The target was a DUF5666 domain-containing protein from Moraxella: MSVTNAPKPTEQATIDTAQPSKVAPSEPSVFVVYSTNRRAEGNAALYTGTLNAKNGCLYIDDLLIVVTGLYVDWQNEPFWIGNNHGEKFALGDKVSVGGSQSNYDGYLANNIINIPNCKAEKVWLTIGIDKSFL

The starting nanobody, numbered sequentially along its chain, was: QVQLVETGGGLVQPGGSLRLSCTASGYTISNYYSNWVRQAPGKGLEWLSGIFPGSGSAYYVDSVKGRFTISRDNAKNTLYLQMNSLQPDDTAVYFCARVAPGEGKPVGFDYWGQGTQVTVSS

All structures and effects described here come from computational predictions of the interface, not from measurements.

Round 1 tried Lys105Trp in the binder's CDR3, and it was predicted to be very harmful. The lysine had only grazed the target's Leu46 and Tyr47, yet with tryptophan the binder could no longer be placed reliably. Since there was little contact to lose, the likelier problem was the large, rigid indole, which may have crowded the interface or reshaped the loop. Lys105 stayed.

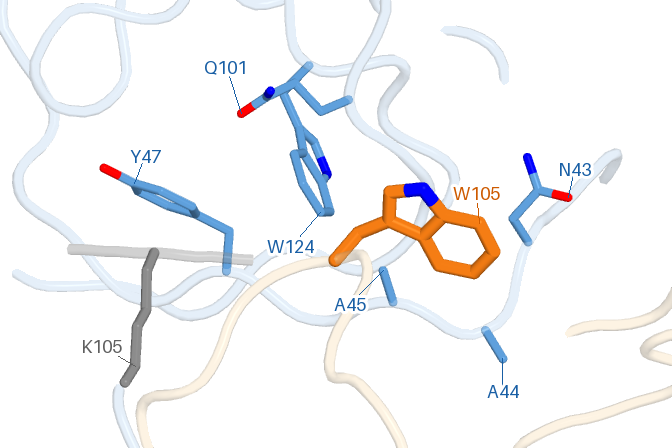
Lys105Trp is laid onto the parent's pose, with the old side chain gray, the new one orange, and target residues including Tyr47, Gln101 and Trp124 blue. The close-ups each come from a single predicted structure, whose polar contacts are dashed; the description keeps to bonds found in a majority of the models.

Pro101Glu, also in CDR3, was predicted to be harmless in round 2, leaving the design about where it had been. Proline and glutamate alike only brushed the target's Leu134. Nearby, the binder's Glu103 gained packing against target Thr48, and its Val107 against target Leu46, but these additions brought no clear benefit and the mutation was not kept.

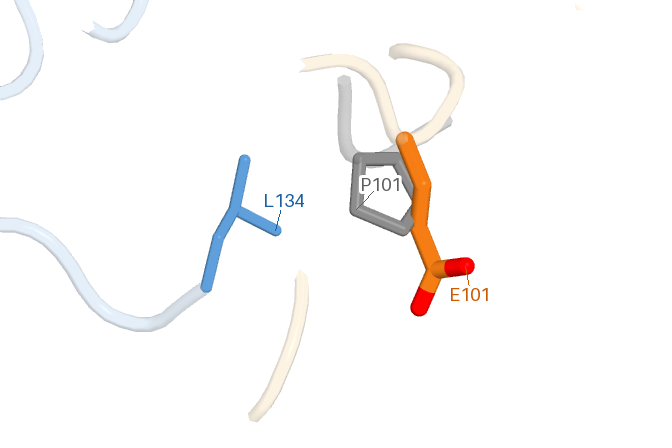
Pro101Glu is shown beside the target's Leu134.

In round 3, the CDR3 mutation Glu103Thr was predicted to be harmful. The glutamate had rested against the target's Lys94 and Leu134 and formed a salt bridge with that lysine, while the variant gave no dependable complex. Threonine is shorter and uncharged, so this parent sequence may have relied on the glutamate's reach or charge. Glu103 was retained.

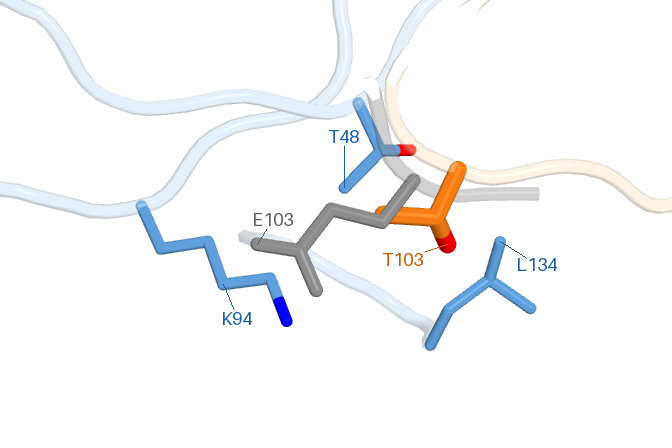
Glu103Thr appears with target residues Thr48, Lys94 and Leu134.

Round 4 introduced Gly104Pro at the next CDR3 position, a mutation predicted to be severely harmful. The glycine had made a backbone-to-backbone hydrogen bond with Thr48, in a strand of the target, and with proline no convincing binding arrangement emerged. Proline lacks an amide hydrogen and restricts backbone angles, either of which could have prevented the loop from pairing with that strand.

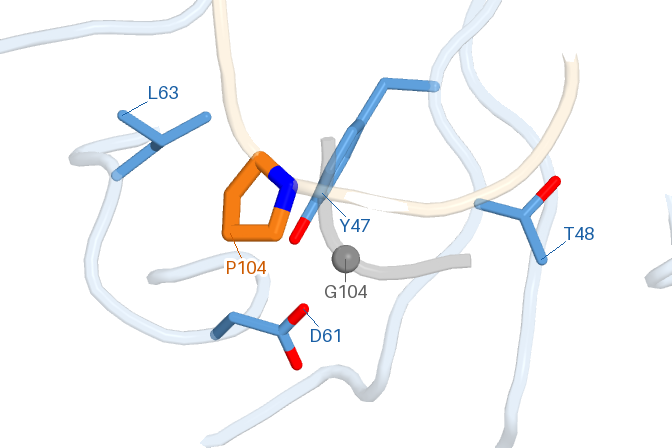
Gly104Pro is drawn near the target's Tyr47, Thr48, Asp61 and Leu63.

Pro106Asn, in round 5, was predicted to be very harmful as well. This CDR3 proline had nestled against the target's Tyr47, Gln101 and Trp124, whereas the variant's position on the target was uncertain. A proline ring sits well against aromatic side chains and also stiffens its own loop. The polar, more flexible asparagine probably did neither job, and it was discarded.

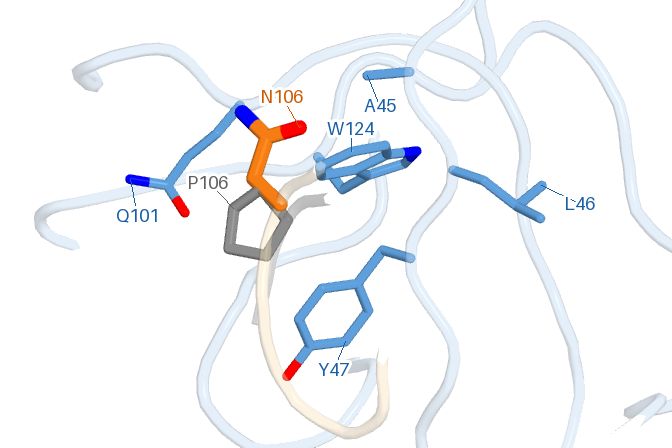
Pro106Asn is shown among target residues including Tyr47, Gln101 and Trp124.

Round 6 moved to CDR2 with Phe52Thr, which was predicted to be highly harmful. The phenyl ring had lain across the target's Leu46, Ser96, Gly98 and Asp130, all strand residues. With threonine there was no trustworthy complex to inspect, but such a small side chain presumably could not cover the same surface. The starting design remained the parent sequence.

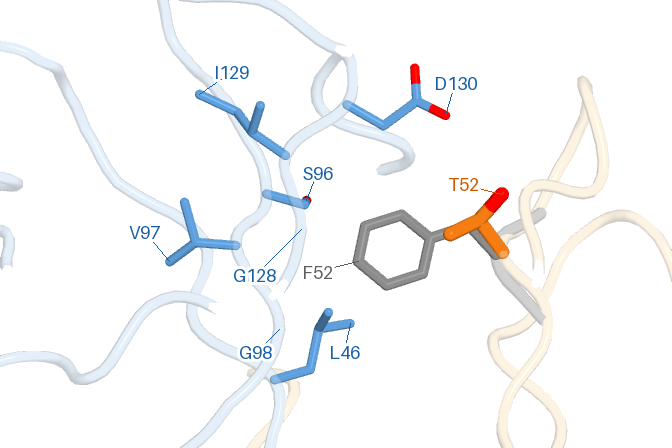
Phe52Thr is laid onto the parent's pose, near target residues including Leu46, Ser96, Gly98 and Asp130.

Tyr59Leu, another CDR2 mutation, was predicted to be helpful in round 7. Tyrosine had contacted the target's Tyr71 and Gly128, and leucine kept both while adding Ile127. The binder's framework residue Asp62 also gained a main-chain hydrogen bond with the backbone of target Ala40. A compact, branched hydrophobic side chain may have fitted this largely nonpolar patch better, allowing the neighbouring framework to settle. The variant became the parent sequence.

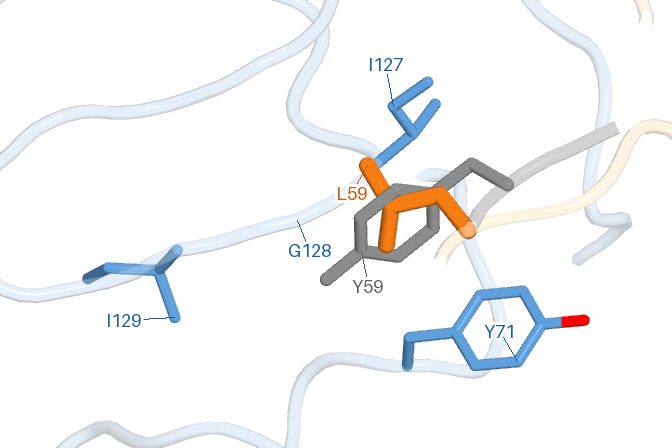
Tyr59Leu appears with the target's Tyr71, Ile127, Gly128 and Ile129.

Round 8 repeated Pro101Glu, now alongside Leu59, and this time it was predicted to be helpful. Both the old and new residues leaned on the target's Leu134. Binder Glu103 again picked up packing with target Thr48, and binder Val107 with target Leu46, while the framework's Trp47 lost contact with target Gly42. The same gains had brought no benefit in round 2, so the contacts alone did not explain the difference. Glu101 was carried forward, a reminder that a mutation's effect can depend on the rest of the sequence.

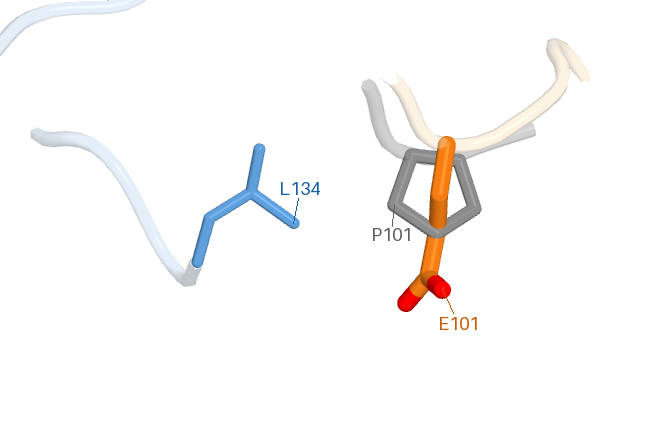
Pro101Glu is drawn next to Leu134 of the target.

Gly102Ser, tried in round 9, was predicted to be very harmful. This CDR3 glycine had only skimmed the target's Thr48 and Leu134, yet adding a small side chain left the binder without a reliable placement. Lost contacts could hardly account for that. Glycine can adopt backbone angles that are costly for other residues, and the loop may have needed that freedom here.

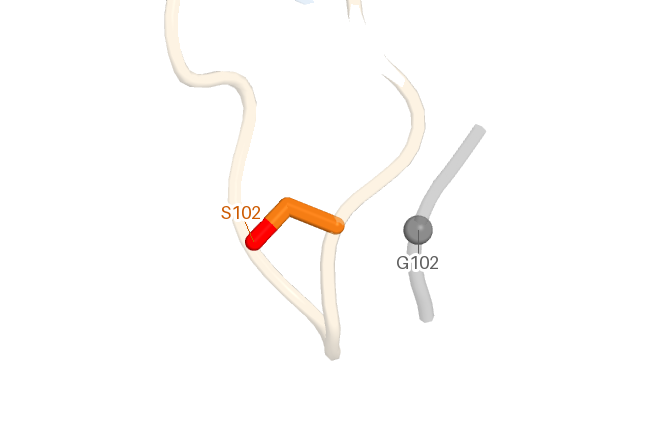
Gly102Ser is laid onto the parent's pose, with no target residue close enough to be drawn.

In round 10, Lys105Glu was predicted to be harmless, though of no real advantage. Like lysine, glutamate made only glancing contact with the target's Leu46 and Tyr47. Elsewhere, binder Ser57 lost its hydrogen bond to target Asp130. That this CDR3 position tolerated a charge reversal suggested that tryptophan's bulk or hydrophobicity, more than the loss of a positive charge, had been the trouble in round 1. The parent sequence kept its lysine.

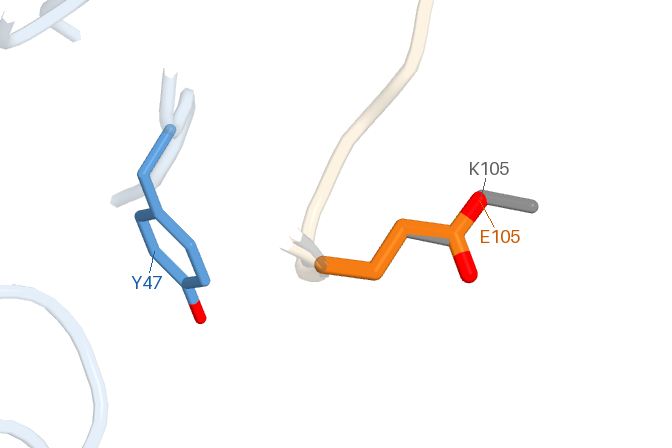
Lys105Glu is shown beside the target's Tyr47.

Round 11 brought Ser57Asp in CDR2, predicted to be strongly harmful. In the parent sequence, the serine formed hydrogen bonds with the target's Asn83 and Asp130. Aspartate gave up both, instead lying against target Asn83 and His85 and hydrogen bonding to the histidine. Unlike a hydroxyl, a charged carboxylate cannot donate a hydrogen bond, and it was probably repelled by Asp130. The new interactions apparently did not compensate.

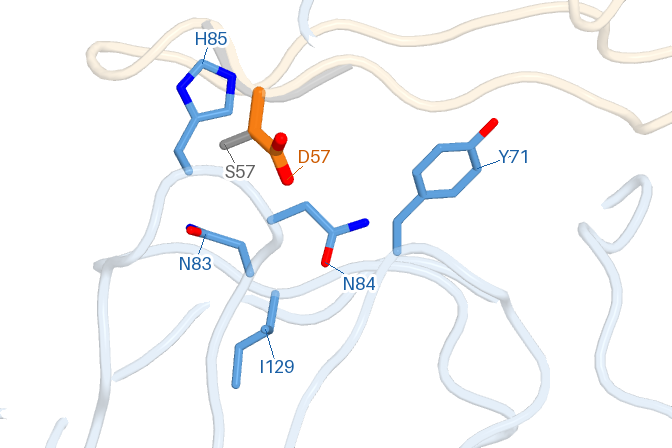
Ser57Asp is shown with the old binder laid onto the new pose, near target residues including Asn83 and His85.

The adjacent CDR2 mutation Gly56Leu was predicted to be very harmful in round 12. Glycine had lightly touched the target's His85 and Asp130, and leucine brushed only His85. Binder Ser57 lost its hydrogen bond to Asp130, while binder Glu103 and Val107 lost their packing with target Thr48 and Leu46, respectively. The binder's Glu101 gained hydrogen bonds to target Ser96 and the backbone of target Phe133, which it also lay against. Such scattered changes suggested that replacing the glycine had strained CDR2 and shifted how the binder sat.

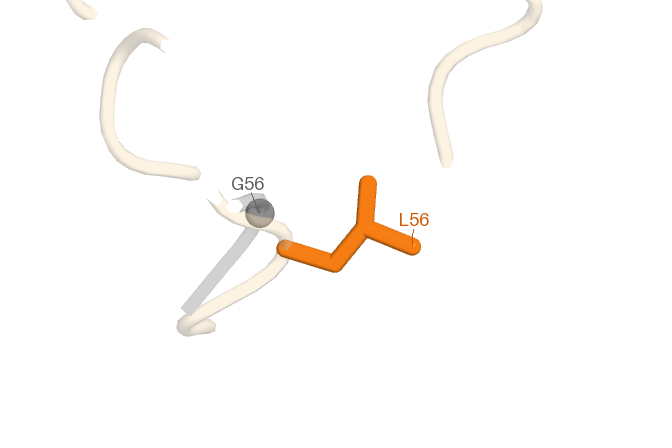
Gly56Leu is shown with no target residue near enough to appear.

Round 13 changed CDR1 through Tyr33Leu, and the mutation was predicted to be highly harmful. Both side chains touched the target's Leu46, so the direct contact offered no explanation. Farther away, binder Glu103 lost packing with target Thr48 and Lys94, binder Ser57 traded its hydrogen bond to target Asn83 for packing against Asn83 and His85, and binder Glu101 reached Leu46. The broad aromatic ring may have supported the neighbouring loops in a way leucine could not. Tyr33 stayed.

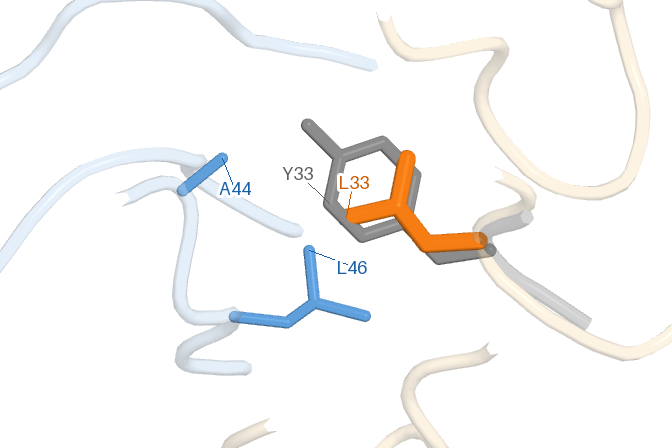
Tyr33Leu appears with target residues Ala44 and Leu46.

Phe109Leu, near the end of CDR3, was predicted to be helpful in round 14. The phenylalanine had touched the target's Ala44 in the starting design but had no consistent contact in the current parent sequence. Leucine restored that contact. In addition, the binder's Trp47 gained packing against target Asn43, and its Gly104 gained a backbone hydrogen bond to target Tyr47. A smaller hydrophobic side chain plausibly let the target loop bearing Asn43 and Ala44 fit more snugly. Leu109 joined Leu59 and Glu101 in the parent sequence.

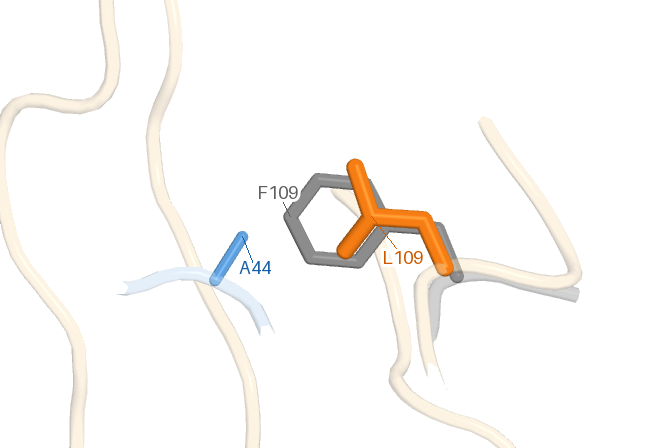
Phe109Leu is drawn beside the target's Ala44.

In round 15, Pro106Gly was predicted to be harmful. The proline's close fit against target Tyr47, Gln101 and Trp124 gave way to faint contact with target Leu46, Tyr47 and Trp124. Glycine removed both the nonpolar ring and its restraint on the CDR3 backbone. Together with the asparagine result, this pointed to a preference for proline itself, although neither mutation separated packing from rigidity.

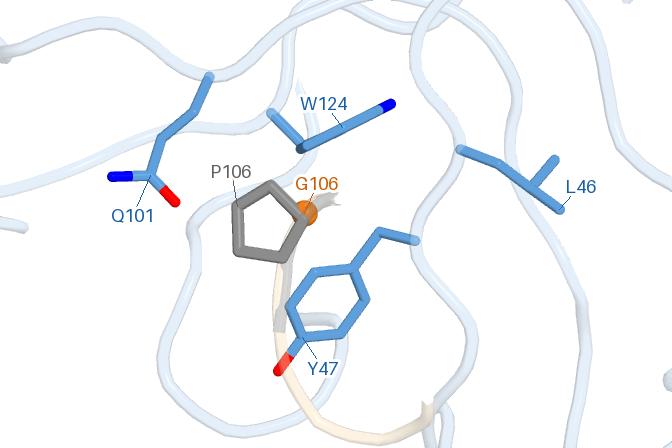
Pro106Gly is shown with the target's Leu46, Tyr47, Gln101 and Trp124.

Round 16 returned to Glu103Thr, which was now predicted to be harmless. Threonine stayed against the target's Thr48 but lost the salt bridge to Lys94 and the packing with Lys94 and Leu134. The binder's Glu101 also came away from Leu134. The salt bridge thus appeared dispensable here, in contrast to round 3, perhaps because the mutations adopted since then together held the interface more securely. With nothing gained, the parent sequence kept Glu103.

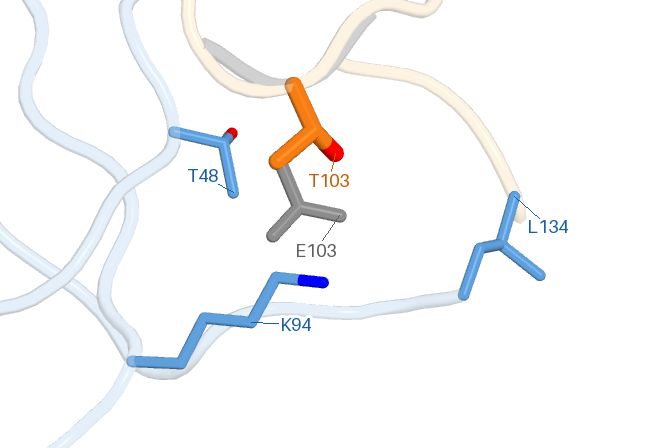
Glu103Thr is drawn among Thr48, Lys94 and Leu134 of the target.

Gly102Thr was predicted to be severely harmful in round 17. Threonine, like glycine, scarcely met the target's Thr48 and Leu134, but the surroundings rearranged. Binder Asn31 lost contact with target Phe133, binder Glu103 with target Thr48, and binder Gly104 lost its hydrogen bond to target Tyr47. In exchange, binder Val99 reached target Leu46, and binder Glu101 hydrogen bonded to target Ser96 and Ser132. As with serine, a side chain here probably distorted CDR3, at a cost that new contacts did not repay.

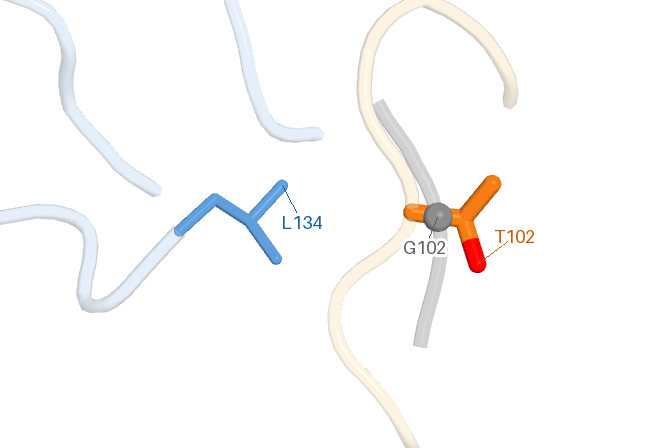
Gly102Thr appears next to the target's Leu134.

Round 18 tried Phe52Asn in CDR2, a mutation predicted to be very harmful. In this parent sequence the ring covered the target's Leu46, Ser96, Gly128, Ile129 and Asp130, and without it no well-defined complex was obtained. Asparagine and threonine are both smaller and more polar than phenylalanine, so their similar outcomes suggested that these strands needed a broad hydrophobic partner.

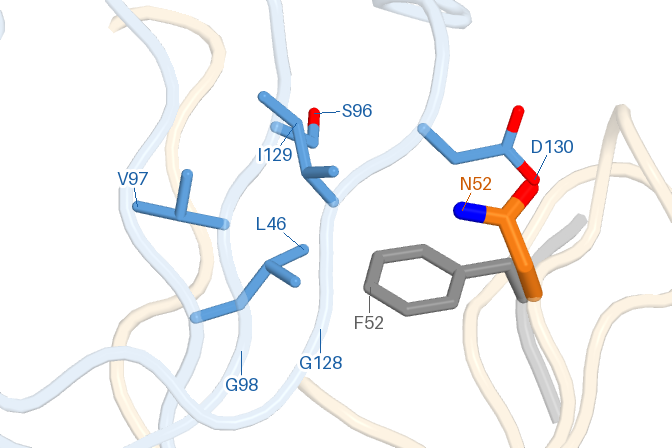
Phe52Asn is laid onto the parent's pose, near target residues including Leu46, Ser96, Gly128, Ile129 and Asp130.

The best design carried Tyr59Leu/Pro101Glu/Phe109Leu and was predicted to be far better than the starting nanobody, with a confidently modelled interface.

Its sequence was: QVQLVETGGGLVQPGGSLRLSCTASGYTISNYYSNWVRQAPGKGLEWLSGIFPGSGSALYVDSVKGRFTISRDNAKNTLYLQMNSLQPDDTAVYFCARVAEGEGKPVGLDYWGQGTQVTVSS

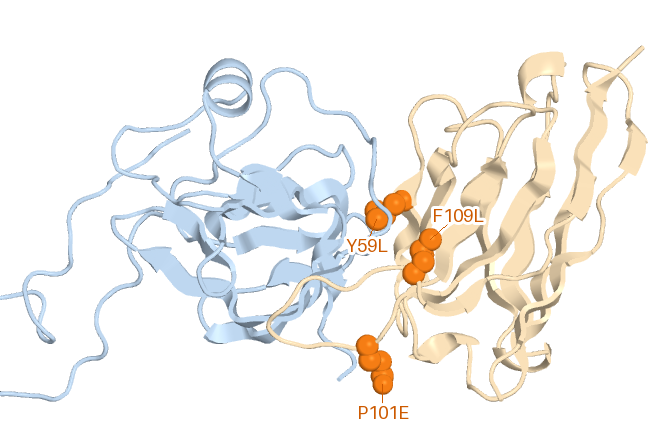
The whole final complex is shown with the target pale blue, the binder pale orange, and the side chains of Tyr59Leu/Pro101Glu/Phe109Leu as orange spheres.

Overall, the predictions favored a binder whose CDR3 paired with the target strand from Leu46 to Thr48, through the backbones of binder Gly104 and Val107. That loop did best with glycine at 102 and 104, and with proline at 106 against the target's Tyr47 and Trp124. Aromatic side chains were preferred at binder positions 33 and 52, both meeting target Leu46. Leucine, however, outperformed the original aromatics at 59, against target Tyr71 and Ile127, and at 109, against target Ala44. Near the target's Asp130, the favored binder residues were glycine at 56 and a small, neutral hydrogen-bond donor, serine, at 57.

Charge in CDR3 mattered less consistently. Glutamate at 101 helped once Leu59 was present, the salt bridge from 103 became dispensable in the improved design, and 105 accepted either charge. The predictions argued against replacing the loop glycines or Pro106, shrinking the aromatics at 33 and 52, placing a negative charge at 57, or putting a bulky aromatic at 105.